The target is the acylphosphatase of Dolosicoccus paucivorans, a member of a family of small enzymes that hydrolyze acyl phosphates. The sequence used, which may cover only one domain of the protein, is: MEDKGGRKLTTYHVIFKGHVQGVGFRAHVKSCCDLFNVPGTVRNKTNLDVEAYFQTNGKTFQALIDRIQRTAHRFVKINAIDWEIVNDETNYTTFKIIH

The site combines a helical face, running from Gly58 to Gln69, with strand residues Tyr12, Lys17 and Ile78 to Glu84. The binder is a nanobody, numbered sequentially along its chain, and its starting sequence is: QVQLVESGGGLVQAGGSLRLSCAASGRTSSIFNIGWFRQAQGKEREFVATINWVERETYYTNSVKGRFTISRDDATNTVYLQMNSLKPEDTAIYYCAARIPLGGIDVSSPEDYAYWGQGTQVTVSS

Co-folded model of the target and the binder:
Amino acid sequence: MEDKGGRKLTTYHVIFKGHVQGVGFRAHVKSCCDLFNVPGTVRNKTNLDVEAYFQTNGKTFQALIDRIQRTAHRFVKINAIDWEIVNDETNYTTFKIIH
Amino acid sequence: QVQLVESGGGLVQAGGSLRLSCAASGRTSSIFNIGWFRQAQGKEREFVATINWVERETYYTNSVKGRFTISRDDATNTVYLQMNSLKPEDTAIYYCAARIPLGGIDVSSPEDYAYWGQGTQVTVSS
């Protein structure tokens, strides 16, 4: 799967750990994704992590993660960001907060 | 949380070759880059080479381009630095380091790497 520039599109599964729930973090993630035109989803997990799927190329993925962590609200504390590539056949068209 | 272990250092004649290894373990799902830095006696740590974990892009300091090659083995989470055409000026302690998303974005700055190995000595005799 490729974007309009011919770059490979990949689904990145990301777990944000820390004080990331109840502090506007999912809305922040969506705002960054809308700015970068990155479709996918973000949700709170019962273990208090935030889980996201980003469908984009690797260069954009890294820039997006950097933007998310550098521009997060002052009450957000991200202690760890884990990522992996997943084989996800979902065709994301927008970025959505899900539950 | 990430542990890095270097190996492969030693004594070699000028013009010779060595291959350094950096084995990563622990929370390796967080790594964006693994790179090599070196520190000669009386000098500050300087960037040598790095490989991006996401896209496998490589970057080298100018003095090693064409002589050193960085590579990775995904099956073993190991990064290699193949050092050819070694010069006495390459003598240093070589450190493996990992950059993570929470670190800085300058792949050539030691301050932007969160995890470090203990180093391996490379000595190039004339």

All structures and binding effects described here are calculated, and none is an experimental observation. In the starting model, CDR1 lies along the target's strand at Asp82 and Trp83, CDR2 meets the helix around Gly58 and Gln62, and CDR3 reaches Ile65, Asp66 and Ile78 to Ile81. Each candidate is built from the best design so far, called the template, and compared with it. Substitutions always refer to the binder.

The first candidate carries I105W, replacing a CDR3 isoleucine that packs against the target's Asp66. The result is a large predicted loss. Despite its greater surface, the tryptophan only grazes Asp66, which suggests that a broad, rigid ring cannot settle where the aliphatic side chain does.

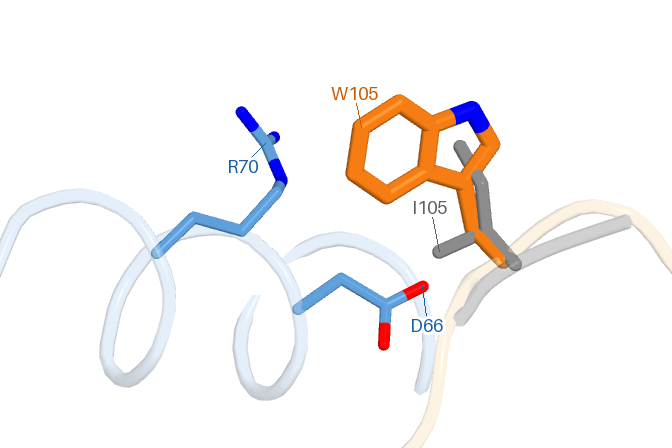
The I105W substitution beside target Asp66 and Arg70, with the old side chain in gray, the new one in orange and target residues in blue. Here and below, any dashes link polar atoms that lie close in one sampled model; the text follows the consensus of the predictions, so the two can differ.

In CDR2, V54F enlarges a valine that sits among the target's Tyr12, Gly58, Gln62 and Trp83. This candidate comes out far behind in the prediction, and no reliable binding mode is found. Valine is already surrounded by both helix and strand residues, so a phenyl ring probably needs more room than is available.

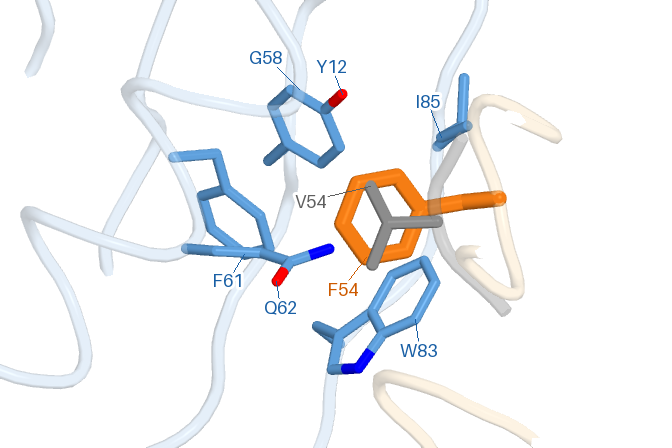
V54F among target Tyr12, Gly58, Phe61, Gln62, Trp83 and Ile85.

Phe32, in CDR1, rests on a largely hydrophobic patch formed by the target's Phe61, Gln62, Ile65 and Trp83. Its substitution by methionine, F32M, is computed to be strongly unfavorable, and the placement of the nanobody becomes uncertain. Methionine is also hydrophobic, but its flexible chain may be a poor replacement for a flat ring next to the target's aromatic residues.

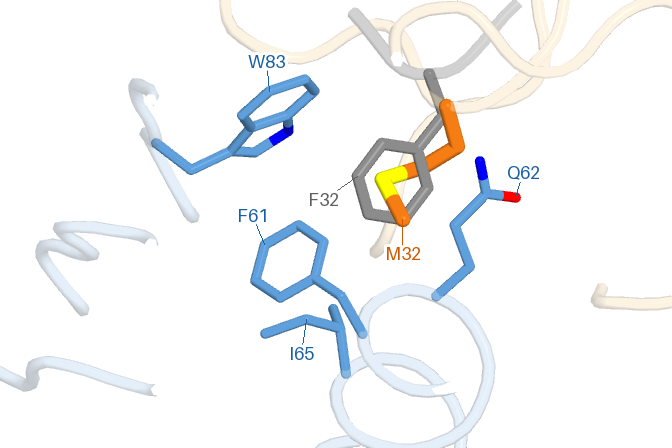
F32M with target Phe61, Gln62, Ile65 and Trp83.

F32I offers the same patch a branched aliphatic side chain in place of the phenylalanine. It is expected to reduce affinity sharply, again without a dependable model of the complex. Hydrophobicity alone appears insufficient here, and the shorter isoleucine probably lacks the reach and shape of the ring.

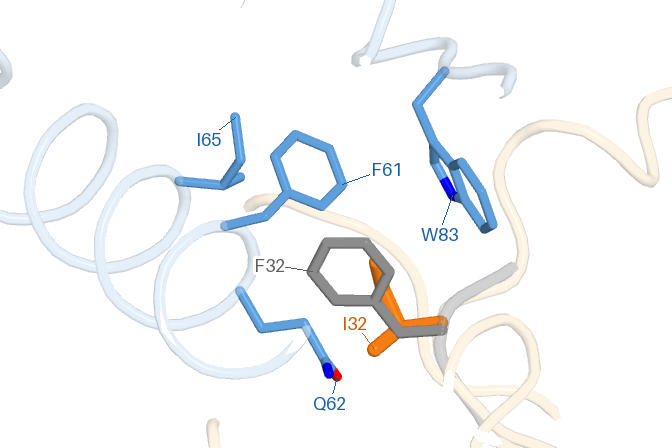
F32I, overlaid on the template's pose, with target Phe61, Gln62, Ile65 and Trp83.

The next candidate pairs S30F in CDR1 with G103N in CDR3. Ser30 lightly brushes the target's Ile81, Asp82 and Trp83, and Gly103 makes only marginal contact with its Gln69. Together the substitutions give a large predicted loss and leave the binding mode unresolved. Both add bulk and might disturb their loops, but their effects cannot be separated.

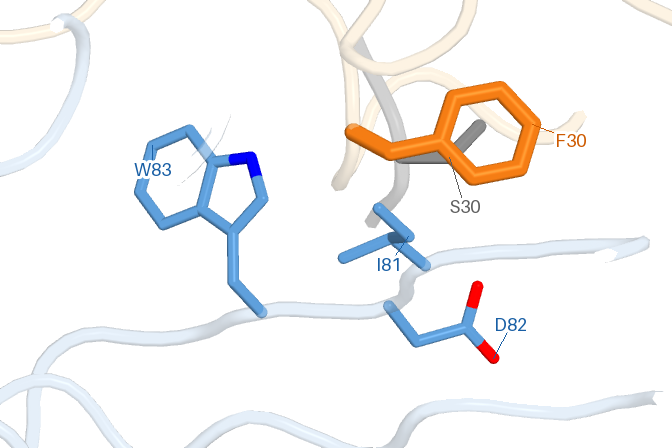
The S30F substitution near target Ile81, Asp82 and Trp83.

P101R places a long, charged side chain in CDR3, where proline packs on the target's Ile65 and Ile81. The candidate is far inferior by the score. Arginine hydrogen-bonds to the backbone of target Ile78, but the proline's packing is gone. Binder Leu102 gains contacts with the helix, while Phe32 loses Phe61 and Gln62, and Ser29 loses its bond to Asp82. The arginine seems too large for this spot, gaining its hydrogen bond at the cost of a wider rearrangement.

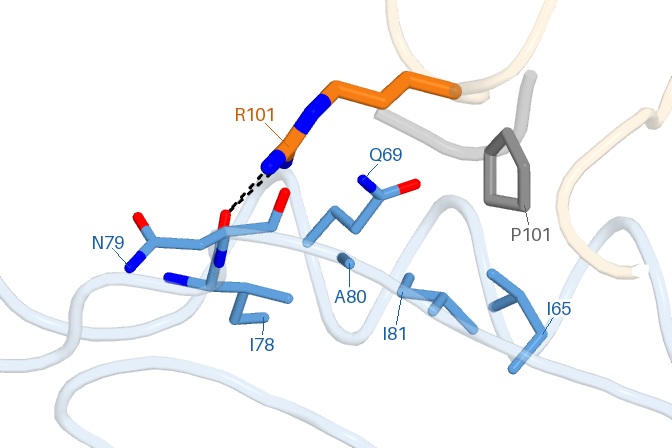
P101R with target Ile65, Gln69 and Ile78 to Ile81.

F32G removes altogether the side chain that covers the target's Phe61, Gln62, Ile65 and Trp83. The prediction puts it far behind the template and cannot position it with confidence. Glycine would leave the patch unfilled and loosen the loop, and with methionine and isoleucine also faring badly, the phenyl ring looks central to this interface.

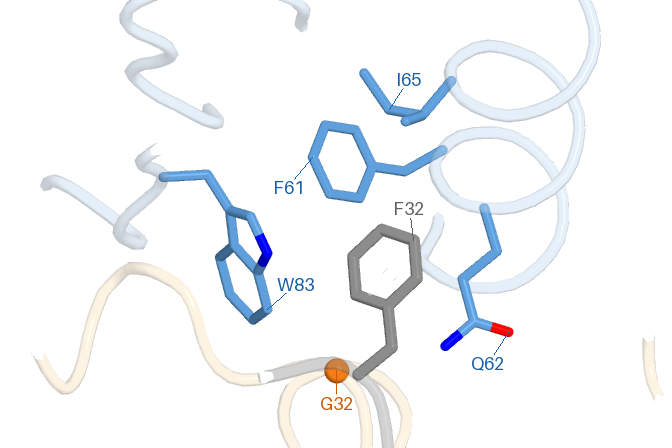
F32G beside target Phe61, Gln62, Ile65 and Trp83.

Two neighboring CDR1 residues change in the candidate bearing S30T and I31A. Ser30 lies at the fringe of target residues Ile81 to Trp83, and Ile31 forms a backbone hydrogen bond with Trp83. The pair is computed to be highly unfavorable, with no trustworthy pose. Alanine retains the backbone groups of isoleucine, so an altered loop shape is a plausible cause, though neither substitution can be singled out.

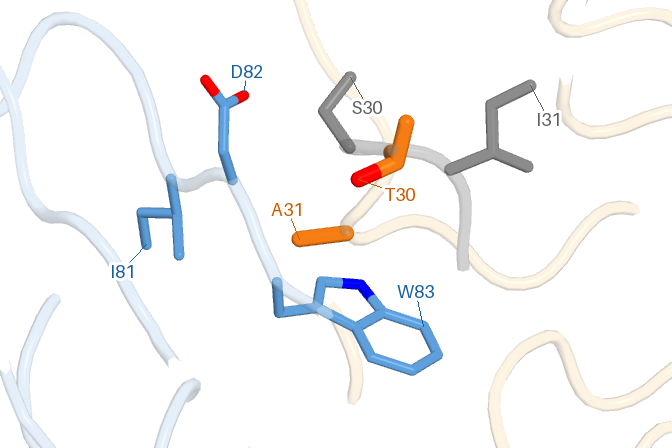
S30T and I31A alongside target Ile81, Asp82 and Trp83.

S29I replaces a CDR1 serine that hydrogen-bonds to the target's Asp82 and also to Trp83, in part backbone to backbone, as paired strands do. A large predicted loss follows, and the complex is no longer well defined. Isoleucine has no polar group to offer the nearby acidic side chains, and its branching close to the backbone may hinder the pairing.

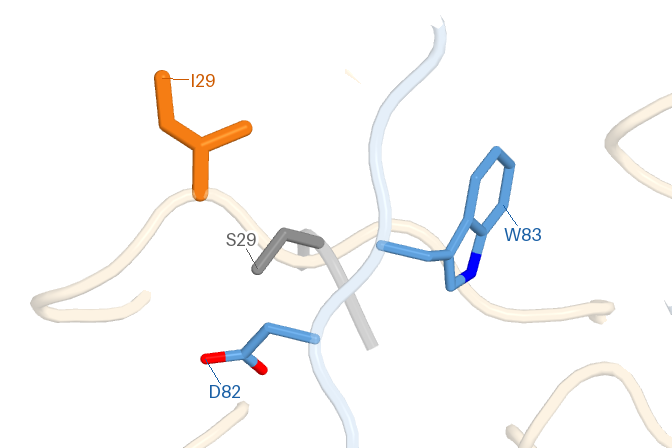
S29I, superposed on the template's pose, with target Asp82 and Trp83.

F32M returns in combination with V54Y, altering the binder residue on the Phe61 and Ile65 patch and the one beside Tyr12 and Gly58. Both original side chains also touch target Gln62 and Trp83. This candidate falls far behind in the prediction and yields no convincing arrangement. F32M does so on its own, so little can be learned about the tyrosine beyond its failure to compensate.

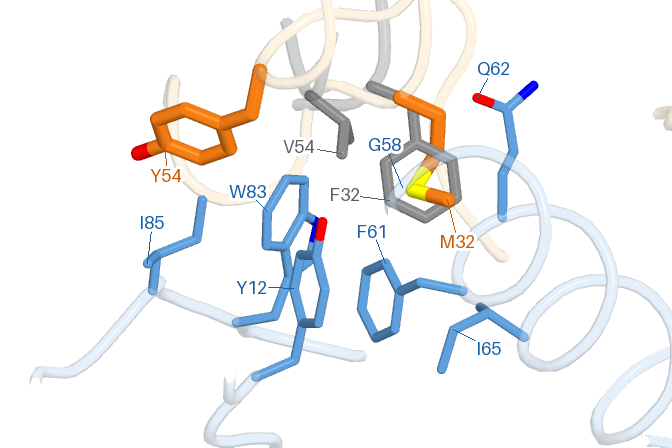
F32M and V54Y with target Tyr12, Gly58, Phe61, Gln62, Ile65, Trp83 and Ile85.

With S29R, the serine bonded to the target's Asp82 and Trp83 becomes arginine. The substitution is expected to enhance affinity, and the candidate becomes the template. The hydrogen bond to Asp82 disappears, but the backbone bonding with Trp83 survives and the arginine forms a salt bridge with target Glu84. The serine hydroxyl is thus dispensable, and a flexible, positive side chain seems to suit this acidic strand as isoleucine does not.

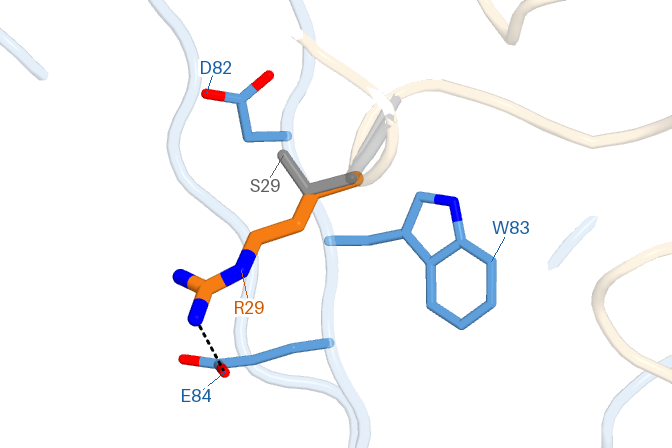
S29R next to target Asp82, Trp83 and Glu84.

On this template, I31M changes the CDR1 residue whose contact is a backbone hydrogen bond with target Trp83. It is computed to be unfavorable. That bond persists, while binder Pro101 loses its packing on Ile65 and gains a backbone hydrogen bond with Gln69. The local contacts do not explain the outcome, although the isoleucine may help to hold the loops in shape.

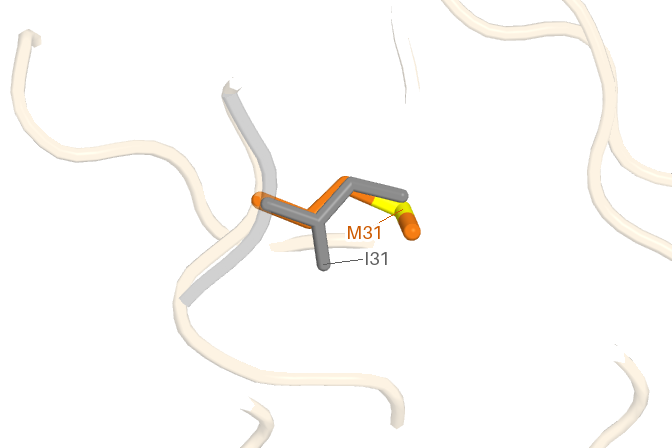
The I31M substitution, with no target residue near enough to be drawn.

W53Y and I105L are introduced together, the former at a CDR2 tryptophan lying against target Trp83 and the latter at the CDR3 isoleucine on Asp66. The candidate comes out ahead in the prediction, and both substitutions join S29R in the template. Each new side chain keeps its predecessor's partner. Elsewhere, binder Arg27 packs on the like-charged Lys17, and Pro101 loses contact with Ile65. These shifts offer no clear explanation, and neither substitution can take the credit alone. Leucine does, however, preserve the packing that tryptophan largely gives up at position 105.

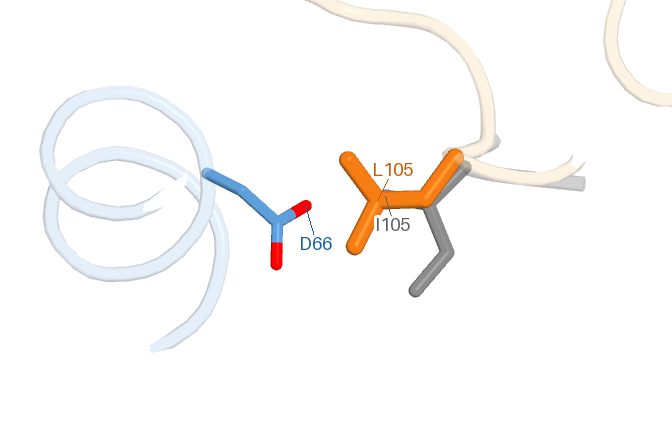
The I105L substitution against target Asp66.

G103I adds a branched side chain at a CDR3 glycine that skims the target's Gln69 and Arg70. The outcome is a predicted loss. Isoleucine finds no lasting contact with the target, although binder Pro101 regains Ile65 and Arg27 moves away from the charge of Lys17. Glycine allows backbone conformations that other residues resist, and the loop may depend on that freedom.

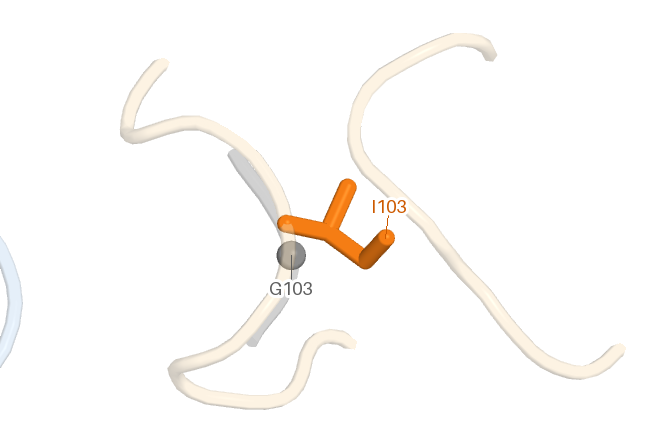
The G103I substitution, with no target residue within drawing range.

S30D introduces a negative charge where serine makes slight contact with target Ile81, Asp82 and Trp83. The candidate is inferior to the template by the score. The new aspartate lies close to Asp82, binder Arg29 loses its backbone pairing with Trp83, and Leu102 comes away from Asn79. Repulsion between the carboxylates probably unsettles CDR1 on the strand.

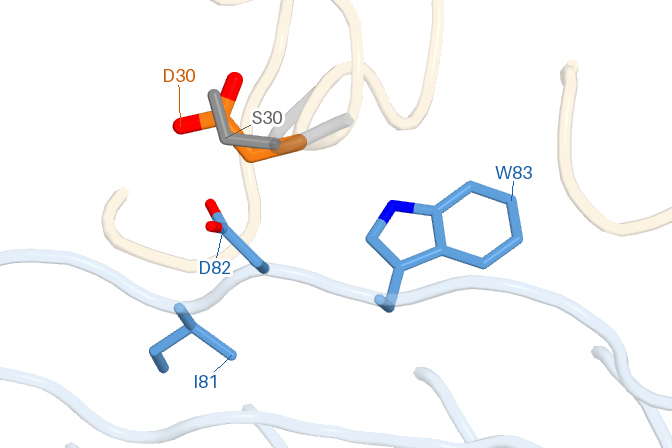
S30D near target Ile81, Asp82 and Trp83.

P101T replaces the CDR3 proline, which in the current template packs on target Ile81. This brings a predicted gain, and the substitution is carried forward. Threonine keeps the packing and adds a hydrogen bond to the backbone of Ile81. Binder Arg27 leaves Lys17 to pack on Ala80 and Asp82, while Leu102 loses Asn79. Unlike arginine, threonine appears compact enough to bond to the strand while still filling the proline's place.

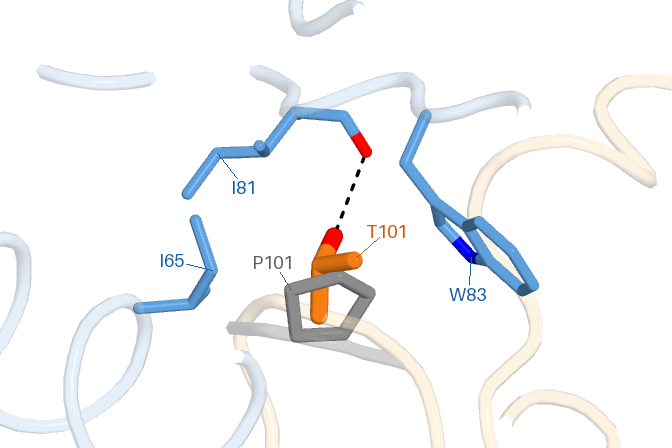
P101T with target Ile65, Ile81 and Trp83.

R27G deletes the CDR1 side chain that packs on target Ala80 and Asp82 and forms a salt bridge with the latter. The prediction is essentially unchanged, and the template keeps its arginine. Glycine makes no persistent contact, while binder Thr101 gains packing on Ile65. Either that packing offsets the loss or the salt bridge contributes little, as is common for ion pairs exposed to water.

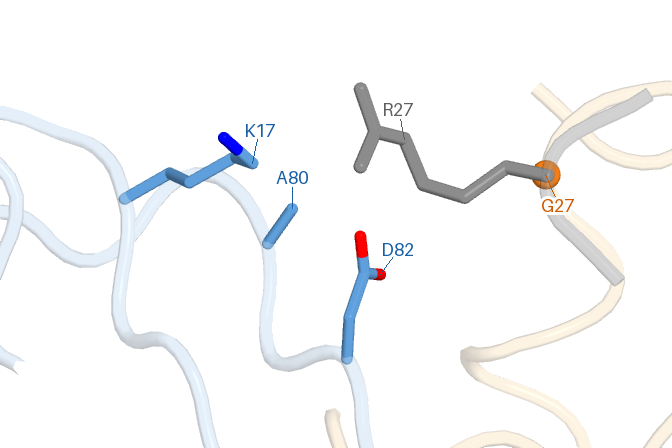
R27G with target Lys17, Ala80 and Asp82.

G103Y puts an aromatic ring on the glycine that now lies in loose contact with target Asp66 and Gln69. It is expected to reduce affinity greatly. Tyrosine does pack on Gln69 and Arg70, and binder Glu55 and Leu102 gain contacts with the helix. In CDR1, however, Arg27 loses its packing on Ala80 and Asp82 and approaches the positive Lys17, and Arg29 no longer packs on Asp82. As with isoleucine, a side chain here may strain CDR3, and the added contacts do not appear to repay the cost.

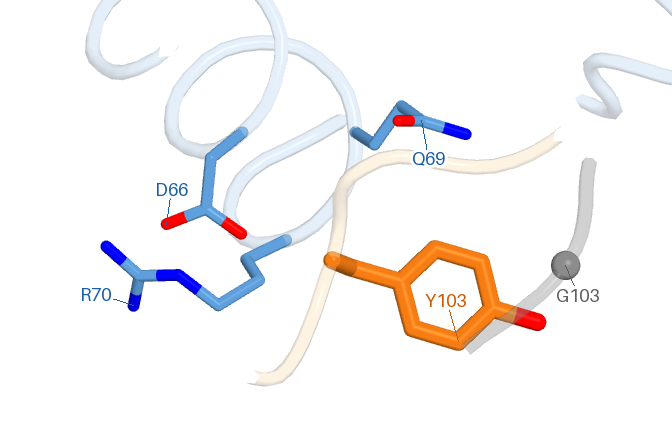
G103Y with target Asp66, Gln69 and Arg70, the template being overlaid on the candidate's pose.

The best design overall therefore carries S29R, W53Y, P101T and I105L. It comes out far ahead of the starting nanobody in the prediction, and its interface is modelled with confidence. Its sequence is: QVQLVESGGGLVQAGGSLRLSCAASGRTRSIFNIGWFRQAQGKEREFVATINYVERETYYTNSVKGRFTISRDDATNTVYLQMNSLKPEDTAIYYCAARITLGGLDVSSPEDYAYWGQGTQVTVSS

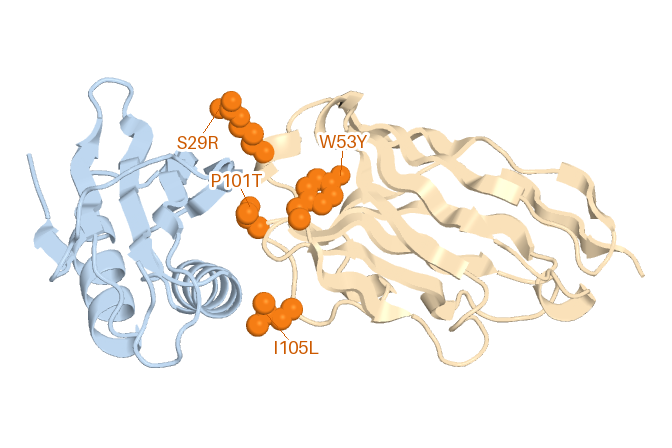
The final complex, with the target in pale blue, the binder in pale orange and the side chains that differ from the start as orange spheres.

For this target, the predictions favor a binder with a closely fitted hydrophobic center. Phenylalanine at position 32 covers the target's Phe61, Ile65 and Trp83, a small valine at 54 fits beside Tyr12 and Gly58, and an aromatic residue at 53 lies against Trp83. Along the strand, they favor backbone bonding to Trp83 from positions 29 and 31, arginine at 29 to meet Glu84, and a compact threonine at 101 bonded to the backbone of Ile81, on which Leu102 also packs. On the helix, the final model has binder Asn52 and Arg99 hydrogen-bonded to Gln62, Glu55 and Glu57 paired with Lys59, and an aliphatic residue at 105 against Asp66. The side chain of binder Arg27 appears optional.

The predictions disfavor removing the ring at 32, placing bulky residues at 54, 101 or 105, and putting isoleucine at 29 or an acid at 30, next to the target's Asp82. They also favor retaining the binder's Ser30, Ile31 and Gly103, whose side chains, or lack of one, may matter more for loop shape than for direct contact.